The target is a DUF7417 domain-containing protein from the DPANN group, and the sequence here may be a single domain of it. Its binding site combines helical surfaces with a glycine-rich loop.

Target sequence: MKVRAMKFYKELNLYLATAYAEGFCEGESGTEEEQICAWQWLIDTGTCWQLQGFFGRTAQSLIEQEICGKAKKGFPRK

Starting nanobody (VHH): EVQLVESGGGVVQPGGSLRLSCVASRIDVSRYIMAWYRQTPGNQRDWLATIYVDGSTDYADSVKGRFTVSRDNAKNTVYLQMNSLRPEDTALYYCRDILRNYWGQGTLVTVSS

Predicted complex (target, then binder):
Amino acid sequence: MKVRAMKFYKELNLYLATAYAEGFCEGESGTEEEQICAWQWLIDTGTCWQLQGFFGRTAQSLIEQEICGKAKKGFPRK
Amino acid sequence: EVQLVESGGGVVQPGGSLRLSCVASRIDVSRYIMAWYRQTPGNQRDWLATIYVDGSTDYADSVKGRFTVSRDNAKNTVYLQMNSLRPEDTALYYCRDILRNYWGQGTLVTVSS
Repeated sequence: MKVRAMKFYKELNLYLATAYAEGFCEGESGTEEEQICAWQWLIDTGTCWQLQGFFGRTAQSLIEQEICGKAKKGFPRK
Repeated sequence: EVQLVESGGGVVQPGGSLRLSCVASRIDVSRYIMAWYRQTPGNQRDWLATIYVDGSTDYADSVKGRFTVSRDNAKNTVYLQMNSLRPEDTALYYCRDILRNYWGQGTLVTVSS
């Protein structure tokens, strides 16, 4: 929820969000907060459902645990 | 500080089996999404298997039917049971706490005659 207000959220794109979610390249040192933020971005854009199954299944688990929210209208802001 | 320690790697003949363990400290593995990866020299880490909080599992196509991820909450341990091992399974195997981005040091599996 609050991760959408983070500066990091506003700076995400497909490459960065994916790198953090997978934990390599720029994402190798991602903190838990940055990880949640990246996953929320992938959910908000619908991208997690368009990538390989790891992304969709993990996103579903995070929503079920209430760690991430369902996609929210107006996010990410353009 | 969270610590993940893999063990159970070794040398095994093709067709053999091994069970890897990932013992966690300072986290409860039953509350977090845990995964196994492997890495060969000069290559990126490959995702293999995930165990979710509800106990459900998912696998990469390359290991589906041969590998099984499980956990023992009382021992705070995640396992990877590897059956029907092939030379191409030779790699350094890692466990990961997906959300918190913690990795273990890896345990080496060598499949060779």

Residues are numbered sequentially along each chain, rather than by an antibody scheme. All structures and binding effects here come from computer modelling, not from measurement.

## Trial 1: positions 53 and 96

What follows from V53→I + R96→Y, in the nanobody's CDR2 and CDR3?

Prediction: The modelled interface deteriorates, and the starting design stays. I53 rests against target Q65, as valine did. R96 hydrogen-bonds to the backbone of target A21 and E22, whereas tyrosine bonds to the E22 and G23 backbone and to Q35. Despite further new contacts from binder Y37 and W103, removing a positive charge beside acidic E22 may be costly.

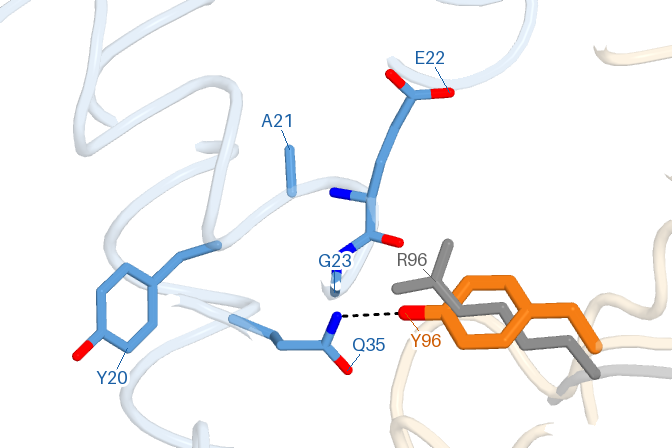
R96→Y near target A21, E22, G23 and Q35, with the old side chain gray, the new one orange and target residues blue. Dashes in these pictures mark polar contacts in a single prediction; a bond that most other predictions lack is treated as absent in the text.

## Trial 2: positions 99 and 101

How does CDR3 respond to L99→I + N101→Q?

Prediction: Predicted affinity is far lower, and the variant cannot be placed reliably. In the starting design, L99 sits against hydrophobic target residues I36, L62 and I67. N101 hydrogen-bonds to the target loop's backbone at G27, E28 and G30. Glutamine's extra carbon may misalign those bonds, but this pair cannot separate the changes.

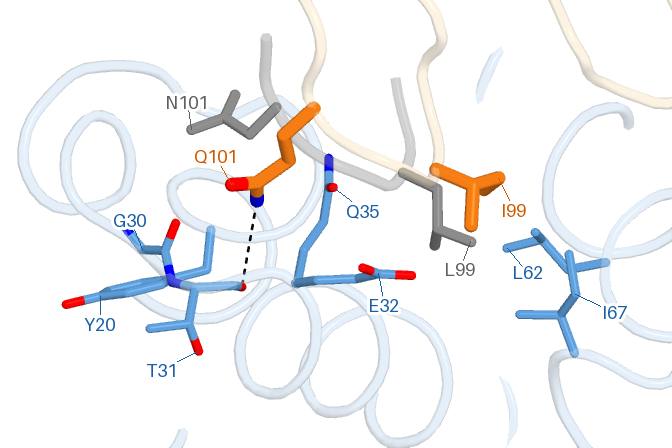
L99→I + N101→Q near target G30, Q35, L62 and I67.

## Trial 3: positions 33 and 101

What does I33→S + N101→H do?

Prediction: The variant scores far below the starting design, with its position uncertain. I33, in CDR1, gives target L62 a hydrophobic partner that small, polar serine would struggle to replace. Histidine's ring may also fit the target loop less well than asparagine's amide.

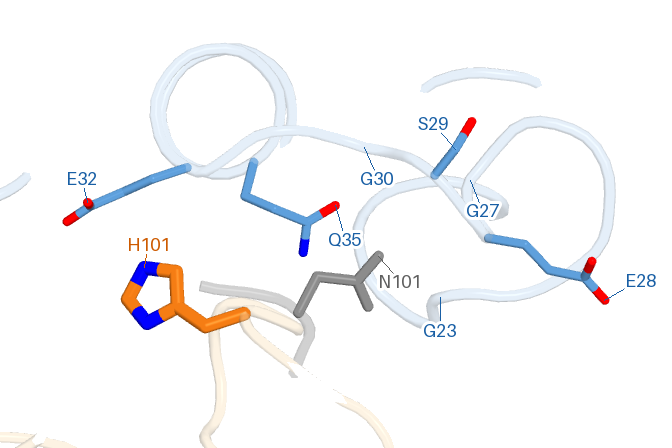
N101→H, overlaid on the earlier pose, near target G27, E28 and G30.

## Trial 4: positions 50 and 100

What is the effect of T50→F + R100→H?

Prediction: This pair is predicted to be strongly deleterious and yields no dependable arrangement. T50, in CDR2, only grazes target F54, so a phenyl ring might fill space or cause crowding. R100, in CDR3, lies against acidic target E32, which a shorter, mostly uncharged histidine may suit less well.

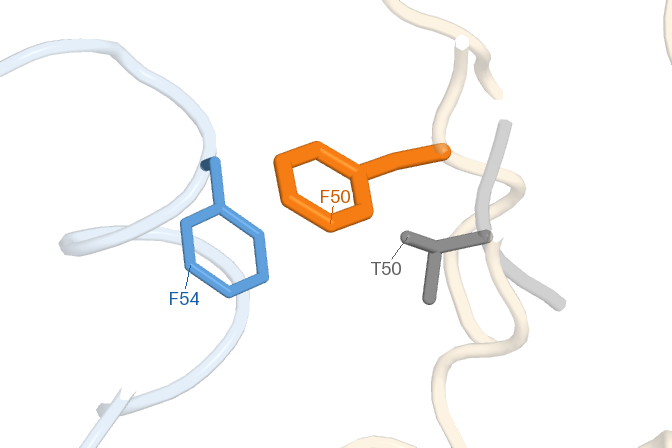
T50→F beside target F54.

## Trial 5: positions 32 and 53

How does Y32→E + V53→P fare?

Prediction: The modelled interface improves, making this the best design so far, and both changes carry forward. Position 32, in CDR1, has no lasting target contact with either residue. V53 leaned on target Q65, while proline just brushes S61 and Q65. Binder W103 gains target F24, and R100 loses E32. These contacts do not explain the gain, though proline may stiffen CDR2 in a useful shape.

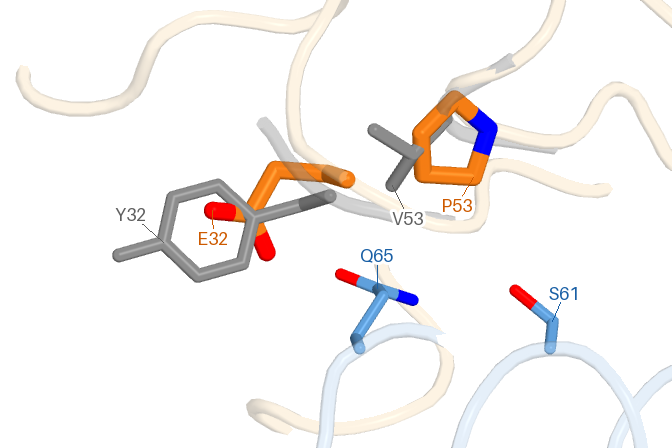
Y32→E + V53→P, with target S61 and Q65.

## Trial 6: positions 52 and 54

What happens in CDR2 with Y52→E + D54→E?

Prediction: These changes are predicted to weaken binding sharply. Y52 covers target R57, T58 and S61 and hydrogen-bonds to T58, but glutamate reaches only R57 and S61. At binder position 54, the salt bridge to target R57 disappears while the like charge near E64 remains. Binder D58 gains a bridge to R57, yet S56 and I98 lose hydrogen bonds, suggesting a wider disturbance.

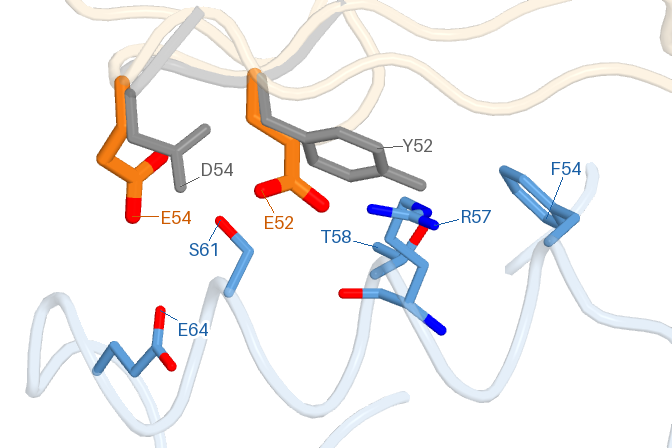
Y52→E + D54→E near target R57, T58, S61 and E64.

## Trial 7: positions 52 and 101

How does Y52→F + N101→K compare?

Prediction: It scores far below the best design so far. Phenylalanine keeps the ring contacts with target R57, T58 and S61 but lacks the hydroxyl to bond with T58. K101 still bonds to the target's G30 backbone, but loses G27, E28 and the contact with Q35. A long, flexible amine probably cannot reproduce the compact amide's bonding pattern.

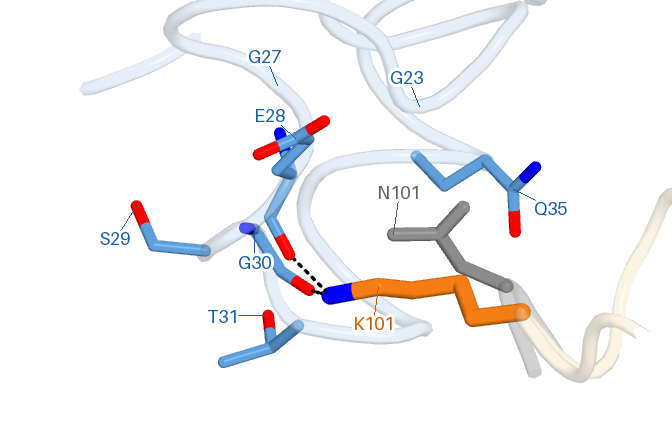
N101→K near target G27, E28, G30 and Q35.

## Trial 8: positions 52 and 96

And what of Y52→F + R96→L?

Prediction: Predicted affinity is again much lower. F52 lacks the bond to target T58, while leucine's side chain cannot replace arginine's bonds to the A21 and E22 backbone and hardly reaches E22. Binder L99 also loses target I36, and N101 loses Q35, so CDR3 may sit less snugly.

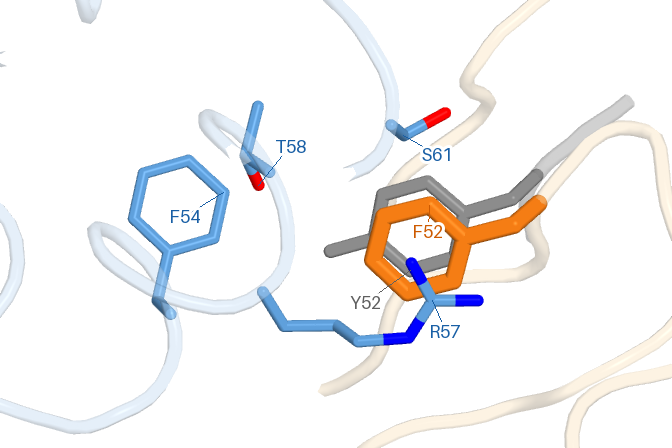
Y52→F near target R57, T58 and S61.

## Trial 9: positions 52 and 98

What comes of Y52→H + I98→G?

Prediction: The modelled interface deteriorates badly, leaving the placement unresolved. Histidine offers the target helix a smaller ring than tyrosine. I98, in CDR3, touches target F54 and bonds through its backbone to Q35. Glycine removes the hydrophobic side chain and may loosen that backbone.

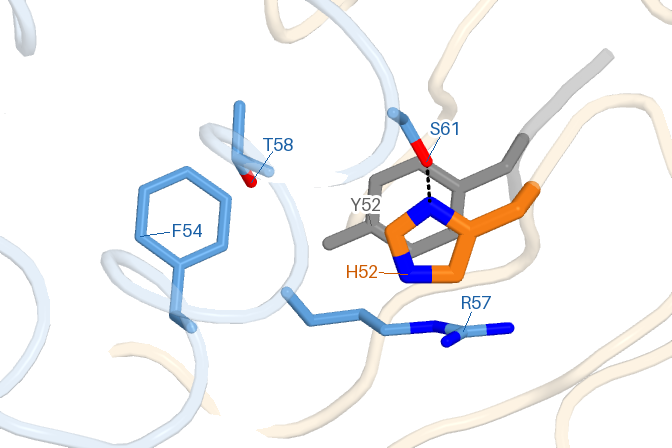
Y52→H near target F54, R57, T58 and S61.

## Trial 10: positions 52 and 101

What does the model make of Y52→L + N101→D?

Prediction: It predicts much weaker binding and finds no trustworthy pose. Leucine lacks the flat ring that Y52 lays across target R57, T58 and S61. Aspartate matches asparagine's size, but cannot donate side-chain hydrogen bonds and would bring negative charge to an acidic target loop.

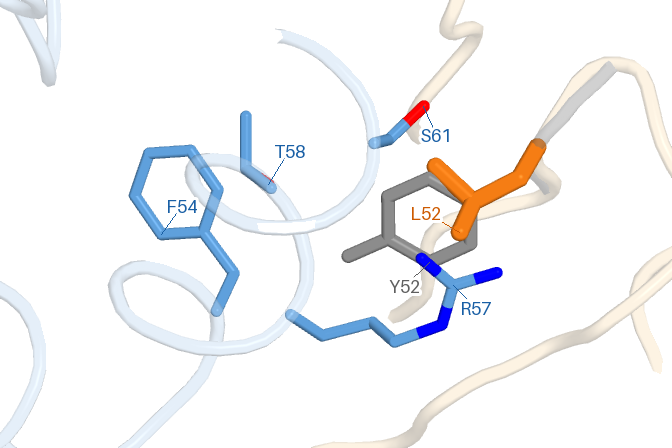
Y52→L, overlaid on the earlier pose, near target R57, T58 and S61.

## Trial 11: positions 33 and 99

What results from I33→L + L99→I?

Prediction: The pair is predicted to be beneficial, and both changes join the best design so far. L33 keeps contact with target L62, while I99 keeps I36 and L62 but gives up I67. Shifted branching may improve this hydrophobic fit. Binder Q44 gains target F24, and Y52 loses T58 entirely, so that hydrogen bond appears dispensable. Isoleucine is tolerated at 99 here, which casts suspicion on N101→Q in trial 2.

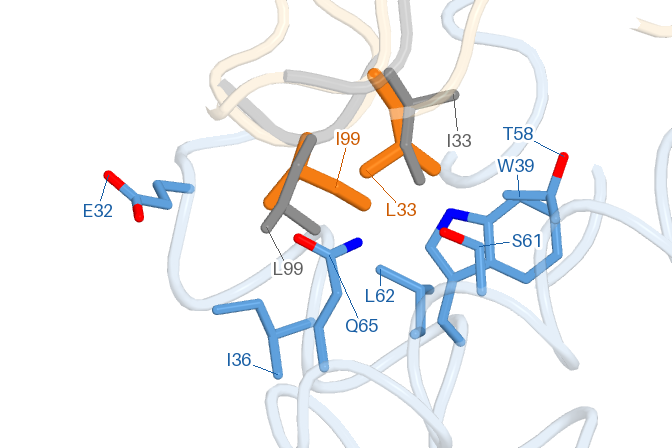
I33→L + L99→I near target I36 and L62.

## Trial 12: positions 33 and 53

Where does L33→I + P53→M lead?

Prediction: Predicted affinity is far lower. Binder position 33 still touches target L62, and position 53 still touches Q65. Binder Y52 even regains T58, R45 forms a salt bridge with target E28, and D54 escapes the like charge of E64. The contacts do not account for the drop, though losing proline's rigidity or leucine's shape might.

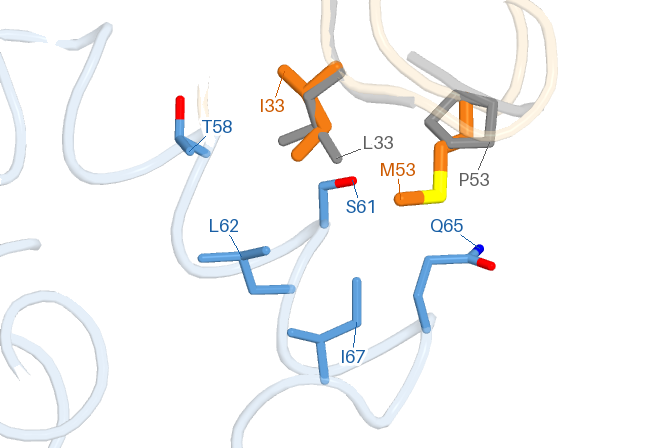
L33→I + P53→M near target L62 and Q65.

## Trial 13: positions 52 and 96

How is binding affected by Y52→K + R96→T?

Prediction: It is predicted to weaken greatly, and the pose is uncertain. Lysine would put a positive charge where the tyrosine ring meets positive target R57. Threonine is probably too short to reach the target's A21 and E22 backbone as arginine does.

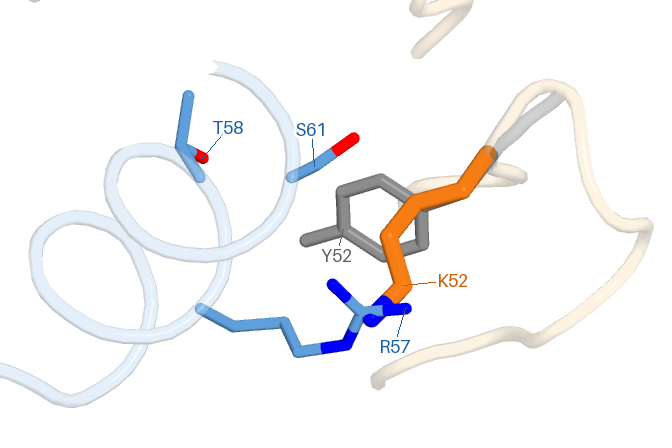
Y52→K, overlaid on the earlier pose, near target R57, T58 and S61.

## Trial 14: positions 56 and 101

What is expected of S56→L + N101→L?

Prediction: The pair is predicted to be highly deleterious, with no reliable fit. S56, in CDR2, hydrogen-bonds to target R57, and N101 to the target loop's backbone. Leucine's side chain can form neither interaction, so both polar partners may go unsatisfied.

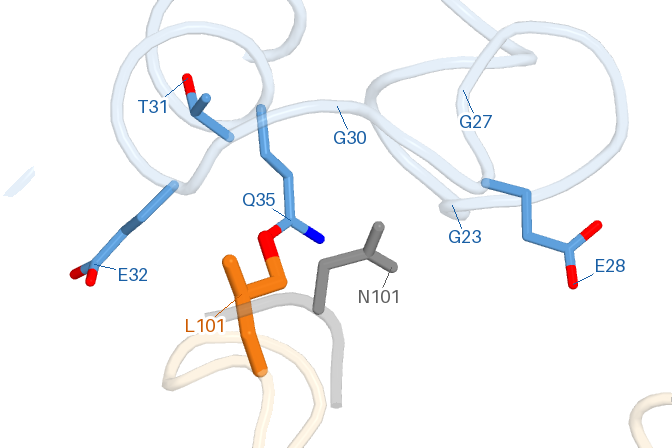
N101→L near target G27, E28, G30 and Q35.

## Trial 15: positions 53 and 101

How does the design take P53→M + N101→D?

Prediction: It scores far below the best design so far and cannot be positioned with confidence. Methionine replaces a rigid ring beside target Q65 with a flexible chain, while aspartate removes a hydrogen-bond donor at the target loop. Both have appeared in other unfavorable pairs, so either could contribute.

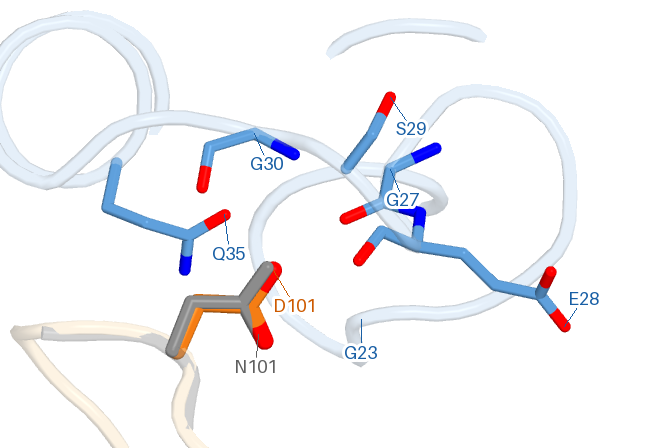
N101→D, overlaid on the earlier pose, near target G27, E28 and G30.

## Trial 16: positions 52 and 54

What does CDR2 do with Y52→L + D54→L?

Prediction: The modelled interface deteriorates severely, and no clear pose emerges. Removing binder D54 should ease repulsion from target E64. Any such benefit may be outweighed by losing the tyrosine ring against target R57 and S61, or by placing leucine among charged groups.

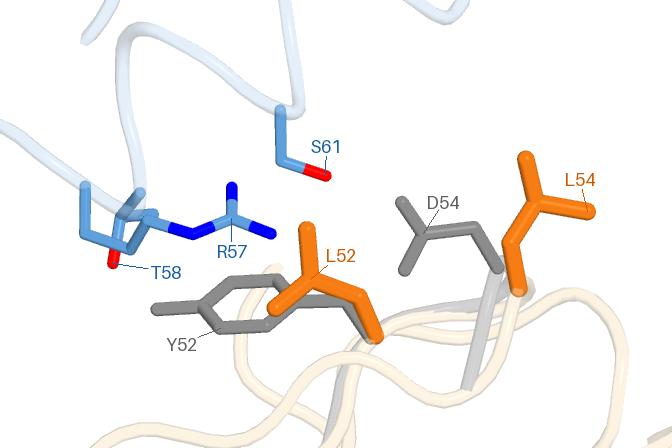
Y52→L + D54→L, overlaid on the earlier pose, near target R57, T58 and S61.

## Trial 17: positions 33 and 101

What is the outcome of L33→Y + N101→Q?

Prediction: Predicted affinity is much lower, with the binder's placement in doubt. Tyrosine may be too bulky for the spot leucine occupies against target L62. Glutamine keeps an amide, but may hold it too far out to bond with the target loop as asparagine does.

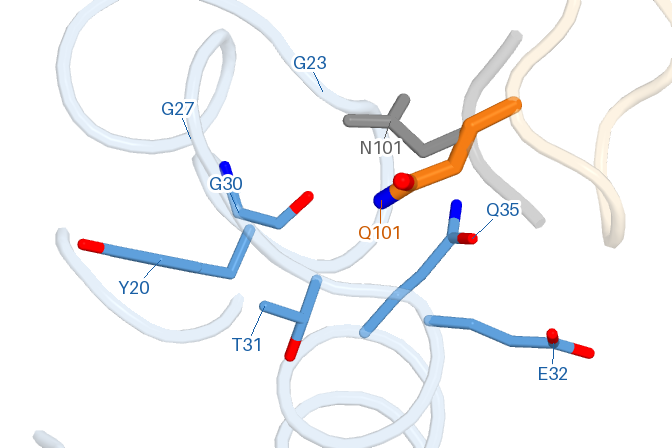
N101→Q near target G27, G30 and Q35.

## Trial 18: positions 56 and 100

How does S56→D + R100→N perform?

Prediction: These changes are predicted to weaken binding substantially, and the complex is poorly defined. R100 now forms a salt bridge with target E32, which neutral asparagine cannot keep. Aspartate could in principle pair with target R57, as serine does, but adds charge near binder D54 and D58.

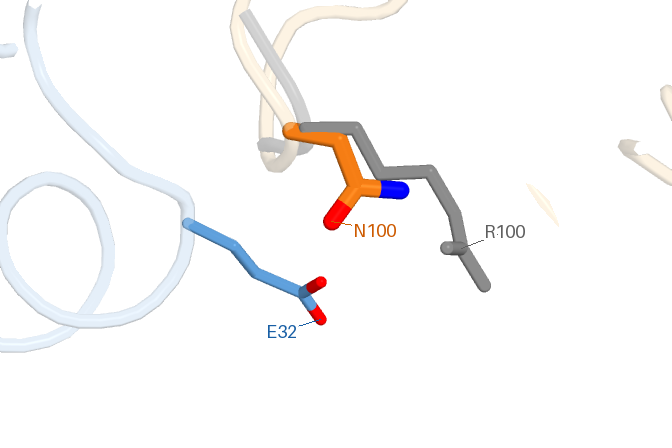
R100→N, overlaid on the earlier pose, beside target E32.

## Trial 19: positions 52 and 98

What follows from Y52→W + I98→L?

Prediction: The variant scores far below the best design so far and lacks a convincing pose. Tryptophan may be too broad for tyrosine's place against target R57 and S61. Leucine's different branching could shift the backbone that bonds position 98 to target Q35.

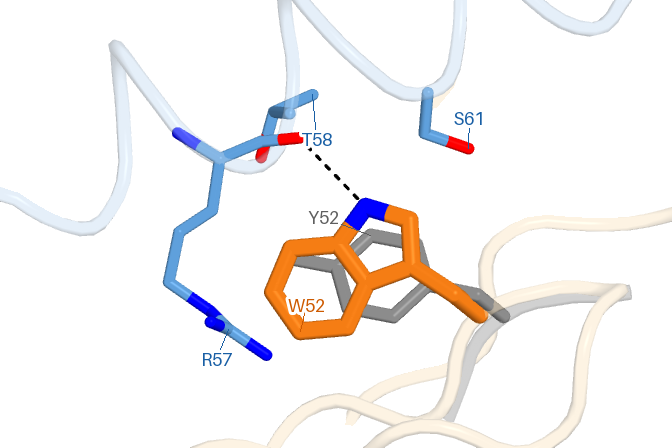
Y52→W near target R57, T58 and S61.

## What the target wants

The best design overall comes from trial 11 and carries Y32→E + I33→L + V53→P + L99→I. Its interface is confidently modelled, and its predicted affinity is far higher than the starting design's.

Final sequence: EVQLVESGGGVVQPGGSLRLSCVASRIDVSRELMAWYRQTPGNQRDWLATIYPDGSTDYADSVKGRFTVSRDNAKNTVYLQMNSLRPEDTALYYCRDIIRNYWGQGTLVTVSS

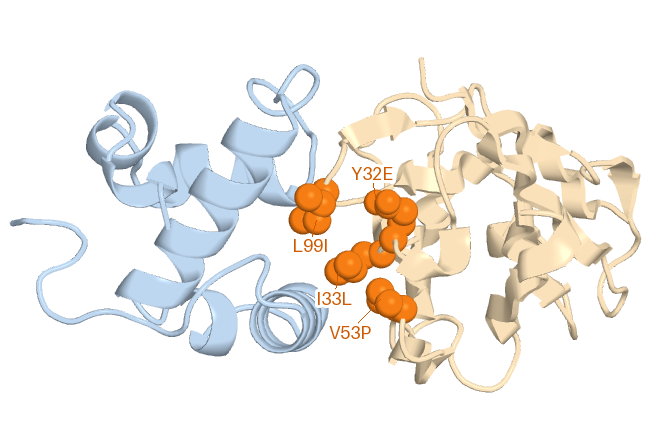
The final complex, with the target pale blue, the binder pale orange and side chains that differ from the start as orange spheres.

Every trial pairs its changes, so preferences at single positions are inferences. In CDR3, the predictions favor polar groups that reach the target's backbone: a compact amide, N101, for G27, E28 and G30, and a long, positive R96 for A21 and E22. Binder R100 complements target E32, and the backbone of I98 bonds to Q35.

Around target I36 and L62, the predictions favor medium-sized aliphatic side chains, with L33 and I99 the preferred combination. In CDR2, they favor tyrosine at 52 against target R57 and S61, proline at 53 beside Q65, and a small hydrogen-bonding S56 for R57. The framework adds Q44 and R45 against target F24, W47 against F54 and W103 against G23.

The predictions argue most consistently against replacing binder Y52, R96 or N101, since every pair that does so scores lower, even with close chemical relatives. They also disfavor pairs that remove the charge at 100, put serine or tyrosine at 33, or put methionine at 53. Overall, they favor modest adjustments of shape around an intact set of polar contacts.